User: How can a binder grip a surface where alanine, glycine and serine offer little to hold and charged side chains lie close by? The target is a bacterial RidA family protein, and the binder is an 87-residue minibinder.

Target sequence: MTIEGPRSILVSGAPRPIGAYSQAVVTAPGARLVFTAGQIGLDPKTGEVVPGGVGEETGQALRNVAAVLAGASLSLADVVKATVFLADMGDFQAMNEVYGRHFPESPPARSTIAAAGLPRGARVEIEVVAAAPGA

Starting binder: DDEAEELLIETFVELDEIIIDLMDAAKGQEGGEEIRAALSHLRRRSIALQRYLHQAIREAAAAARGEEPDLSDIIPASAADIELLRQ

The two are predicted to dock like this:
Amino acid sequence: MTIEGPRSILVSGAPRPIGAYSQAVVTAPGARLVFTAGQIGLDPKTGEVVPGGVGEETGQALRNVAAVLAGASLSLADVVKATVFLADMGDFQAMNEVYGRHFPESPPARSTIAAAGLPRGARVEIEVVAAAPGA
Amino acid sequence: DDEAEELLIETFVELDEIIIDLMDAAKGQEGGEEIRAALSHLRRRSIALQRYLHQAIREAAAAARGEEPDLSDIIPASAADIELLRQ
């Protein structure tokens, strides 16, 4: 059986992952890449950032990413790289708990940083790169 | 048409979220590893079906207009996807 899709890398010469991320992800030869814009926890029906704090915003941001990817027939399962922007690094654990639930298998490579500010006063913004099997 | 694609997108995003939530709920439960394995299989089938149907919608719409379908911005179902759906 031919294995299609991205492959996670784990090497002992780098620090072991201590969370929901891979050290690196290698795409299949000829993979097509989809780059998303950053998504904040904006409810597409109301146009407002969802209430409830960074955890709720993380869930909504990932749902928005999933909707964008579905437009290209992709899902969160196809994400190879994520970048998470936080308004405050103190929100890392609350964000990470929700984020981890959305990547129950082979998680993407990830960077998480605090930004000086995010649009609409959001607590989190997420952008991703997804990969699909090549032709 | 656009309405069919929007419904497809909404449906499969919601389905994937449900599957993910169930996988999380099964974590640490007795028998949970078997449940998570079954849900992982369902998820792969869901993704394969989404791709198949997305392409089919585009093909049908184009055929109705006497045109070639534009598939340039979507990922079609692979041979592996089709094989999975046959199971």
């Amino acid at each position: 059986m031919t294995i299609e899709g991205p492959r996670s890398i784990l090497v002992s010469g780098a620090p072991r992952p201590i969370g929901a991320y891979s050290q690196a992800v290698v795409t299949a030869p000829g993979a097509r890449l989809v780059f998303t814009a950053g998504q904040i926890g904006l409810d597409p029906k109301t146009g407002e950032v969802v209430p409830g704090g960074v955890g709720e915003e993380t869930g909504q941001a990932l749902r928005n990413v999933a909707a964008v990817l579905a437009g290209a027939s992709l899902s969160l399962a196809d994400v190879v790289k994520a970048t998470v922007f936080l308004a405050d690094m103190g929100d890392f654990q609350a964000m990470n708990e929700v984020y981890g639930r959305h990547f129950p298998e082979s998680p993407p490579a990830r960077s998480t940083i605090a930004a000086a500010g995010l649009p609409r006063g959001a607590r989190v913004e997420i952008e991703v790169v997804a990969a699909a099997p090549g032709a | 048409d656009d309405e069919a694609e929007e419904l497809l997108i909404e449906t499969f995003v919601e389905l994937d979220e449900i599957i993910i939530d169930l996988m999380d709920a099964a974590k640490g439960q007795e028998g949970g590893e078997e449940i998570r394995a079954a849900l992982s299989h369902l998820r792969r089938r869901s993704i394969a079906l989404q791709r198949y149907l997305h392409q089919a919608i585009r093909e049908a719409a184009a055929a109705a207009r006497g045109e070639e379908p534009d598939l340039s911005d979507i990922i079609p179902a692979s041979a592996a996807d089709i094989e999975l759906l046959r199971q």

Advisor: It has to combine close packing with suitable polar partners. Here, two binder helices and a loop meet the target's helices and loops. All structures and outcomes discussed are computed predictions, with no experimental measurement behind them. Each candidate is compared with the parent sequence, meaning the best binder so far.

User: Binder E17 forms a salt bridge with target R63, while I75 touches target L74 and A132 and shares a backbone hydrogen bond with A72. What do E17M and I75Q do?

Advisor: The modelled interaction gets stronger, and this becomes the parent sequence. M17 lies against target R63 and L76, while Q75 keeps the old contacts and adds target S73. Binder I74 also gains a backbone hydrogen bond to target R32. Broader packing may explain the gain, though neither edit is isolated.

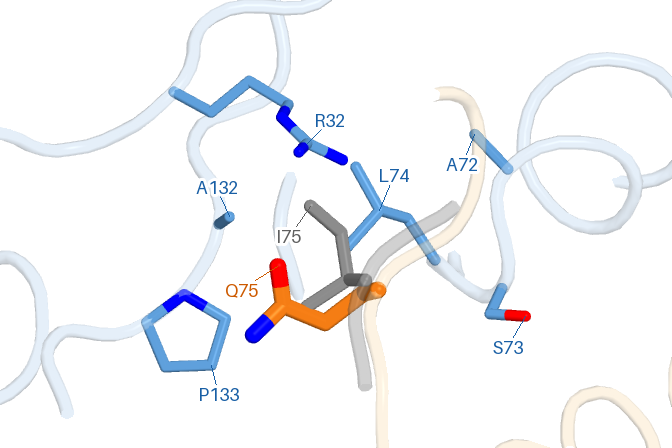
I75Q beside target A72, S73, L74 and A132, with the old side chain gray, the new one orange and target residues blue. Each close-up shows one of several predicted models, with close polar atoms joined by dashes; the text goes by what most predictions agree on, which may be fewer bonds.

User: V13 rests on target A66 and A67, and M17 on R63 and L76. What about V13L with M17N?

Advisor: This candidate ranks far worse. L13 additionally reaches target A70, but N17 only grazes R63, and binder E14 loses its salt bridge to that arginine. Short, polar asparagine probably cannot replace methionine's packing, and leucine may displace the helix.

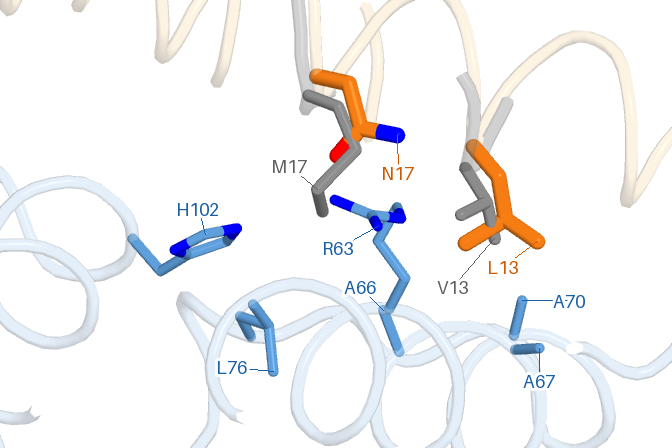
V13L and M17N with target R63, A66, A67, A70 and L76.

User: Suppose M17W changes that same methionine, alongside R36M, where the arginine hydrogen-bonds to the backbone of target P104?

Advisor: The pair is predicted to be strongly deleterious. W17 contacts target L62, R63 and H102, while M36 has no lasting partner. The lost hydrogen bond or an awkward fit of the large ring could be responsible.

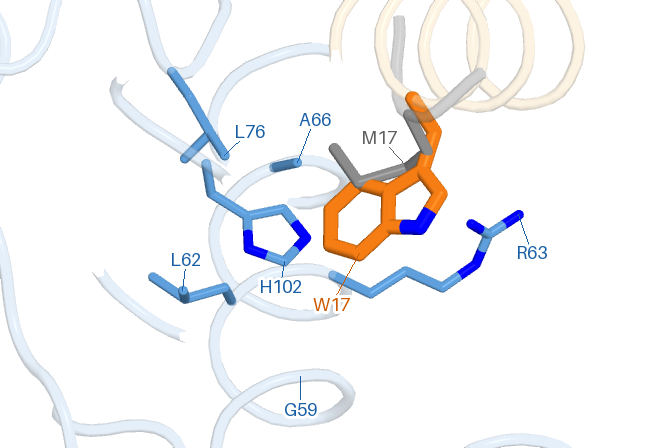
M17W among target L62, R63, L76 and H102.

User: R51 forms a salt bridge with target D78, bonds to the S73 backbone and touches P133. I74 contacts target A72 and R32. How do R51F and I74Q fare?

Advisor: They score far below the parent sequence. F51 sits against target S73 and L74, and Q74 hydrogen-bonds to G71 and S73 in place of its old contacts. Phenylalanine can supply neither of arginine's polar links, a plausible cost.

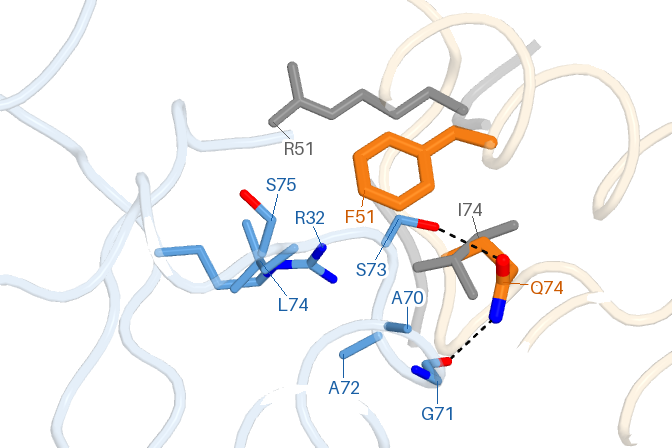
R51F and I74Q with target R32, G71, A72, S73 and L74.

User: D24 leans on target R101, and D73 skims target R32, G71 and A72. What follows from D24W and D73E?

Advisor: They are predicted to be neutral, so the parent sequence stays. W24 still meets target R101 and E73 remains peripheral, suggesting that both positions are tolerant.

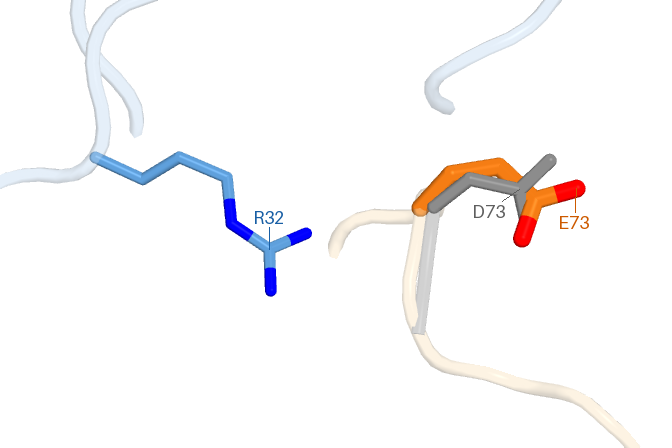
D73E near target R32.

User: R43 touches target A77 and pairs with E105, while I74 meets target A72 and R32. What about R43Q and I74V?

Advisor: The modelled interaction gets much weaker. Q43 makes no persistent contact, and V74 keeps target A72 but loses the backbone bond to R32. Removing the charge and shortening the loop side chain may both contribute.

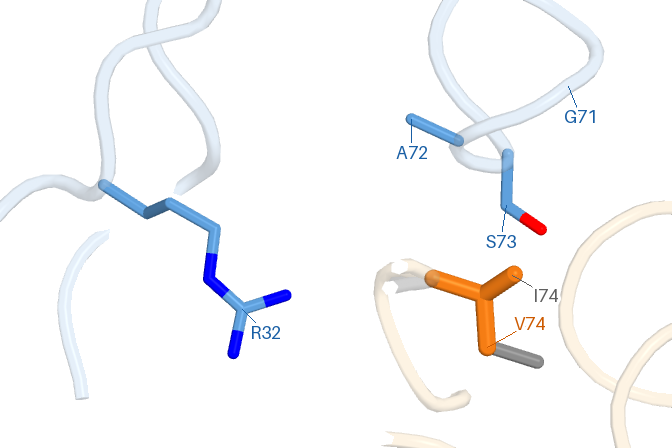
I74V beside target R32, G71, A72 and S73.

User: D16 only brushes target S75 and L76. What if D16Y accompanies R51Y, at the arginine that holds target D78 and S73?

Advisor: That ranks far worse. Y16 nestles against target S75 and L76 and bonds to the H102 backbone. Y51 hydrogen-bonds to target D78, but the salt bridge and the S73 backbone bond disappear. The added contacts apparently cannot make up for those lost.

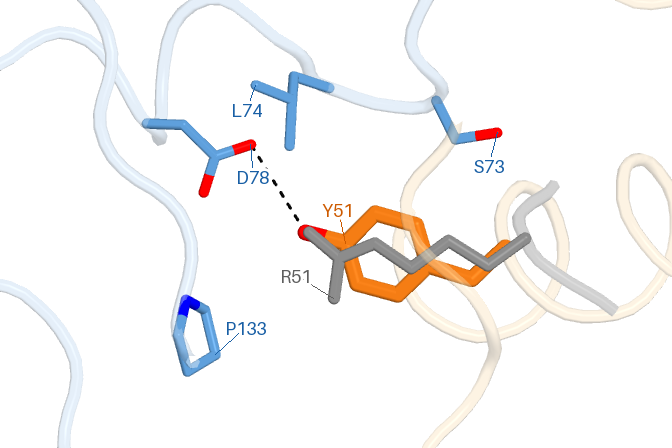
R51Y with target S73, L74, D78 and P133.

User: I20 sits against target H102 and P104, and R43 against A77 and E105. How do I20L and R43N compare?

Advisor: They score below the parent sequence. L20 keeps both partners, whereas N43 disengages, making the arginine edit the likelier cause.

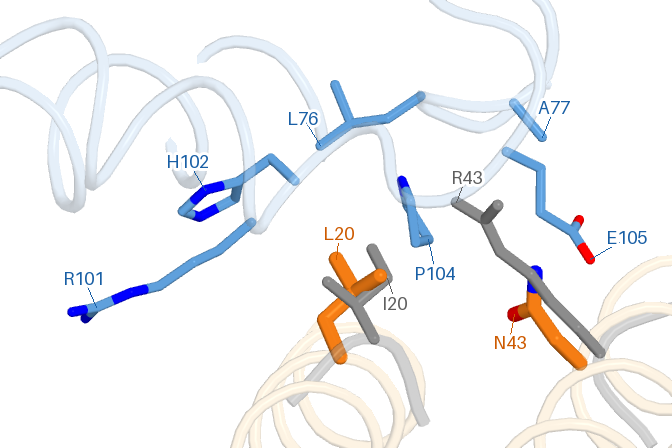
I20L and R43N with target A77, H102, P104 and E105.

User: H54 covers target G71 and hydrogen-bonds to S73. What happens with H54N plus D73E, at the interface's edge?

Advisor: The modelled interaction gets weaker. N54 preserves the hydrogen bond but no longer covers target G71. Since D73E also appears in a neutral candidate, the missing histidine ring probably matters: glycine leaves backbone exposed for a flat ring to lie on.

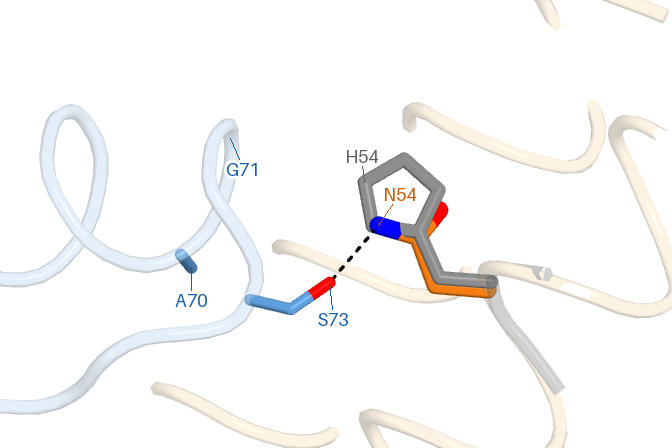
H54N near target A70, G71 and S73.

User: And R36K with I74D, where R36 bonds to target P104 and I74 meets target R32 and A72?

Advisor: These edits are predicted to be strongly deleterious. K36 loses the backbone bond despite keeping its charge, and D74 makes only glancing contacts. A carboxylate is probably a poor match for the methyl group of target A72.

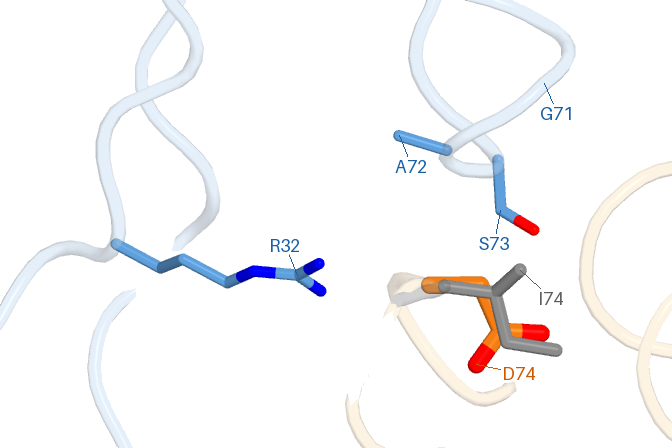
I74D with target R32, G71, A72 and S73.

User: E14 and R51 form salt bridges with target R63 and D78, respectively. What do E14L and R51L do?

Advisor: The candidate scores far below the parent sequence. L14 finds no stable partner, and L51 retains only packing against target S73. Losing both charge pairs is the likely reason, consistent with the other R51 replacements.

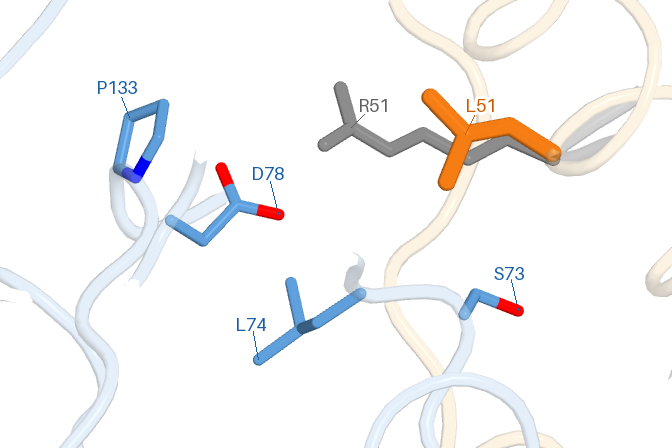
R51L beside target S73, L74, D78 and P133.

User: I9 lies over target A70 and G71, and I74 over A72. How about I9F with I74L?

Advisor: It ranks worse. F9 keeps the same partners, while L74 hardly engages the target. Leucine is hydrophobic too, so isoleucine's particular shape may matter in this loop.

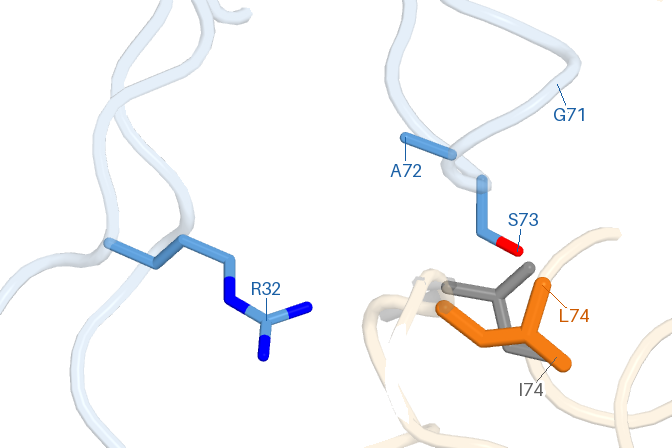
I74L near target R32, G71, A72 and S73.

User: V13 contacts target A66 and A67, and D16 grazes S75 and L76. What comes of V13E and D16F?

Advisor: The modelled interaction gets much weaker. F16 reaches target S75, but E13 loses A66, and binder E14 loses its bridge to target R63. Placing a charge against the alanine patch is a plausible penalty, although the new ring could also disturb the fit.

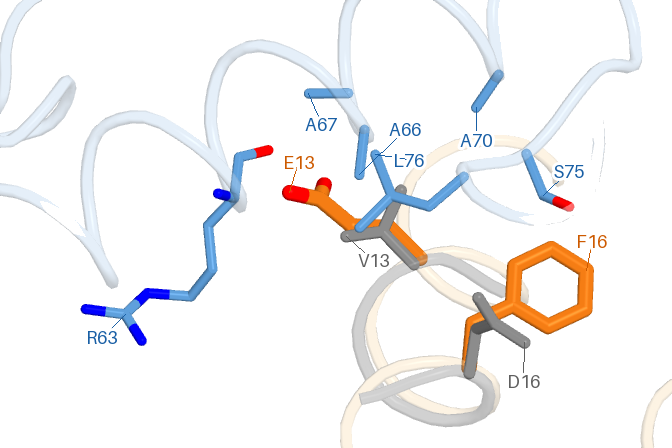
V13E and D16F with target R63, A66, A67, S75 and L76.

User: D24 touches target R101, while Q50 scarcely reaches target A70, S73 and L74. What about D24Y and Q50M?

Advisor: This candidate ranks better and becomes the parent sequence. Y24 stays on target R101, M50 settles against S73 and L74, and binder F12 gains target A70 and S75. The extra nonpolar packing seems to outweigh losing the links from E14 to target R63 and from M17 to target L76.

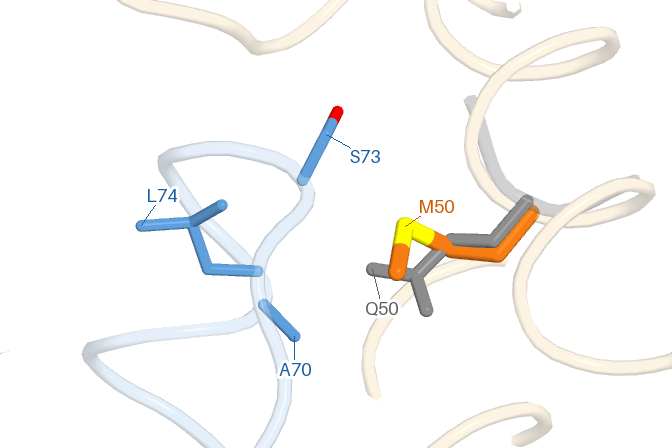
Q50M beside target A70, S73 and L74.

User: R43 pairs with target E105, and I47 rests on target S75. How do R43D and I47V fare?

Advisor: They are predicted to be deleterious. D43 has no lasting contact, and V47 only brushes target S75. Aspartate may be repelled by target E105, while valine may be too short to pack well.

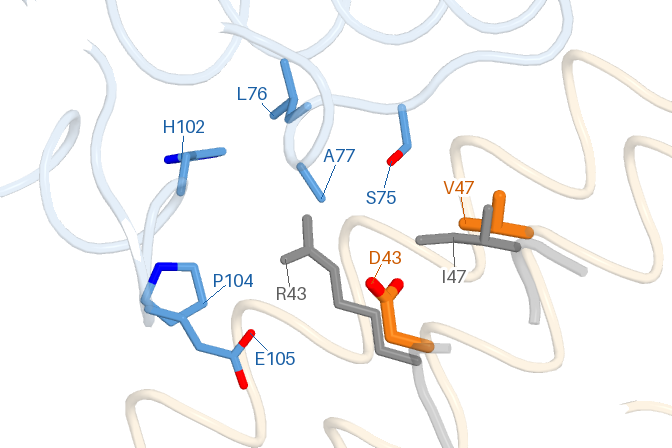
R43D and I47V with target S75, A77, P104 and E105.

User: I20 contacts target H102 and P104, and D73 skims R32, G71 and A72. What does I20L do alongside D73T?

Advisor: The pair is predicted to be beneficial, and both edits enter the parent sequence. Each position keeps its partners, so the local contacts do not explain the gain. Elsewhere, E14 regains its bridge to target R63, while binder R36 and R43 lose their bonds to target P104 and E105.

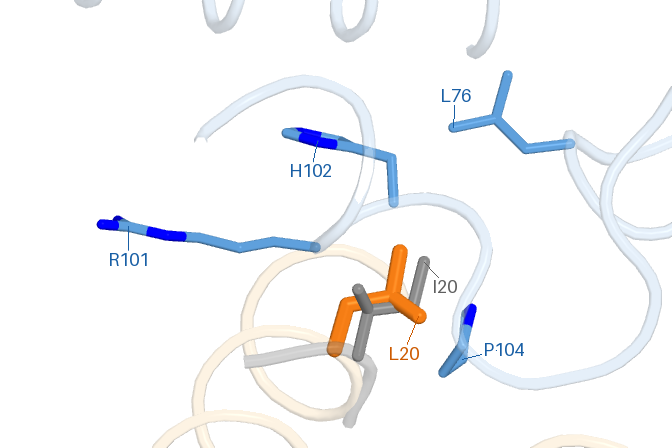
I20L among target L76, R101, H102 and P104.

User: With E14 paired to target R63 and L20 against target H102 and P104, what about E14L and L20K?

Advisor: The modelled interaction gets weaker. L14 disengages and K20 keeps leucine's partners, while binder R36 and R43 recover their bonds. The cost could come from losing the E14 bridge or from putting a charge into a packed position.

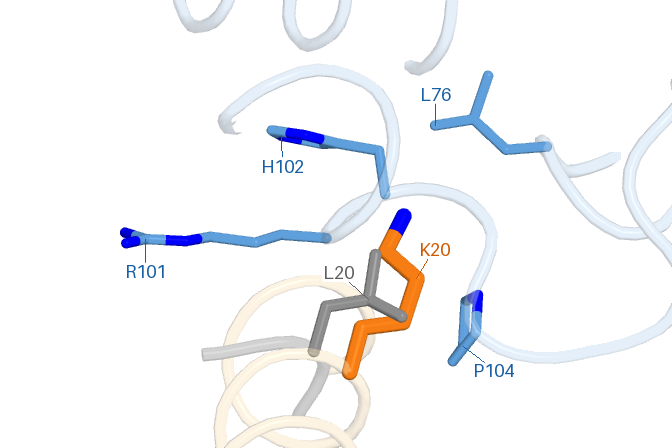
L20K with target L76, R101, H102 and P104.

User: Y24 leans on target R101. Q75 bonds to target A72 and touches S73, L74, A132 and P133. What do Y24S and Q75V change?

Advisor: The candidate ranks about level, and neither edit is kept. S24 still meets target R101. V75 loses target S73 and P133 but preserves the A72 bond, which joins two backbones and so may tolerate different side chains.

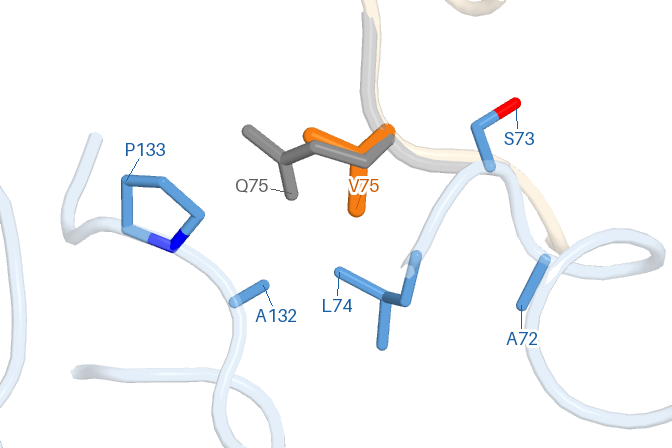
Q75V beside target A72, S73, L74, A132 and P133.

User: And Y24A with T73D, where Y24 contacts target R101 and T73 grazes R32, G71 and A72?

Advisor: They are predicted to be neutral, leaving the parent sequence in place. A24 still touches target R101, and D73 stays marginal. This suggests, without isolating them, that Q50M and I20L drive the gains of their respective pairs.

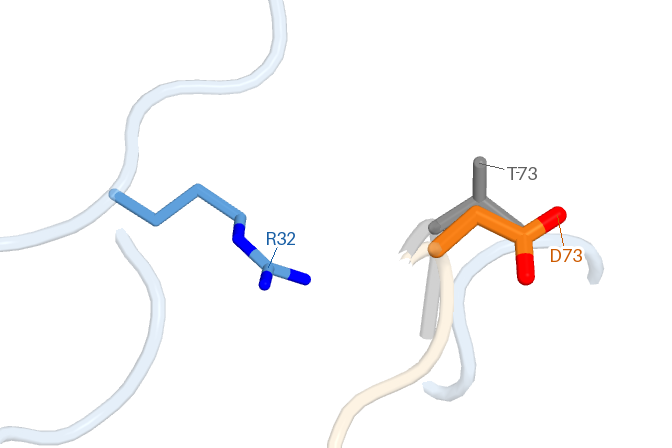
T73D near target R32.

User: Which design ranks best overall?

Advisor: The one carrying E17M, I20L, D24Y, Q50M, D73T and I75Q. It scores far above the start, and its interface is predicted with confidence.

Final binder: DDEAEELLIETFVELDMIILDLMYAAKGQEGGEEIRAALSHLRRRSIALMRYLHQAIREAAAAARGEEPDLSTIQPASAADIELLRQ

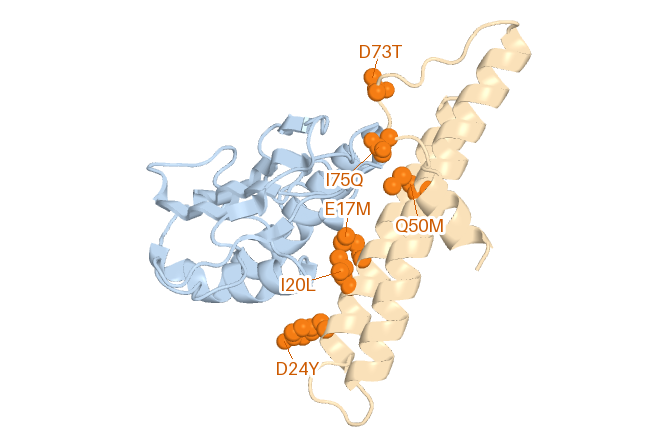
The whole final complex, with the target pale blue, the binder pale orange and side chains that differ from the start as orange spheres.

User: What does this target want from a binder?

Advisor: The predictions favor fitted nonpolar packing along binder helix 1: I9, F12 and V13 over the target's alanine-rich helix, M17 against target H102, and L20 and M23 against target P104. Acidic E14 complements target R63.

On helix 2, they favor I47 and M50 along target S73 to S75, the H54 ring over target G71, and especially R51, which joins target D78 and the S73 backbone. Every candidate replacing R51 ranks far worse, though each carries a second edit. In the binder loop, they favor isoleucine at 74 and backbone bonds to target R32 and A72. Binder positions 24 and 73, and the side chain at 75, appear more permissive.

The predictions argue against charges at binder positions 13, 20 and 74, and against asparagine or tryptophan at 17. Candidates replacing R36 or R43 also rank worse, although neither arginine holds a steady contact in the final model. Added packing looks most useful when it fits the target's small residues while leaving the polar links of R51 intact.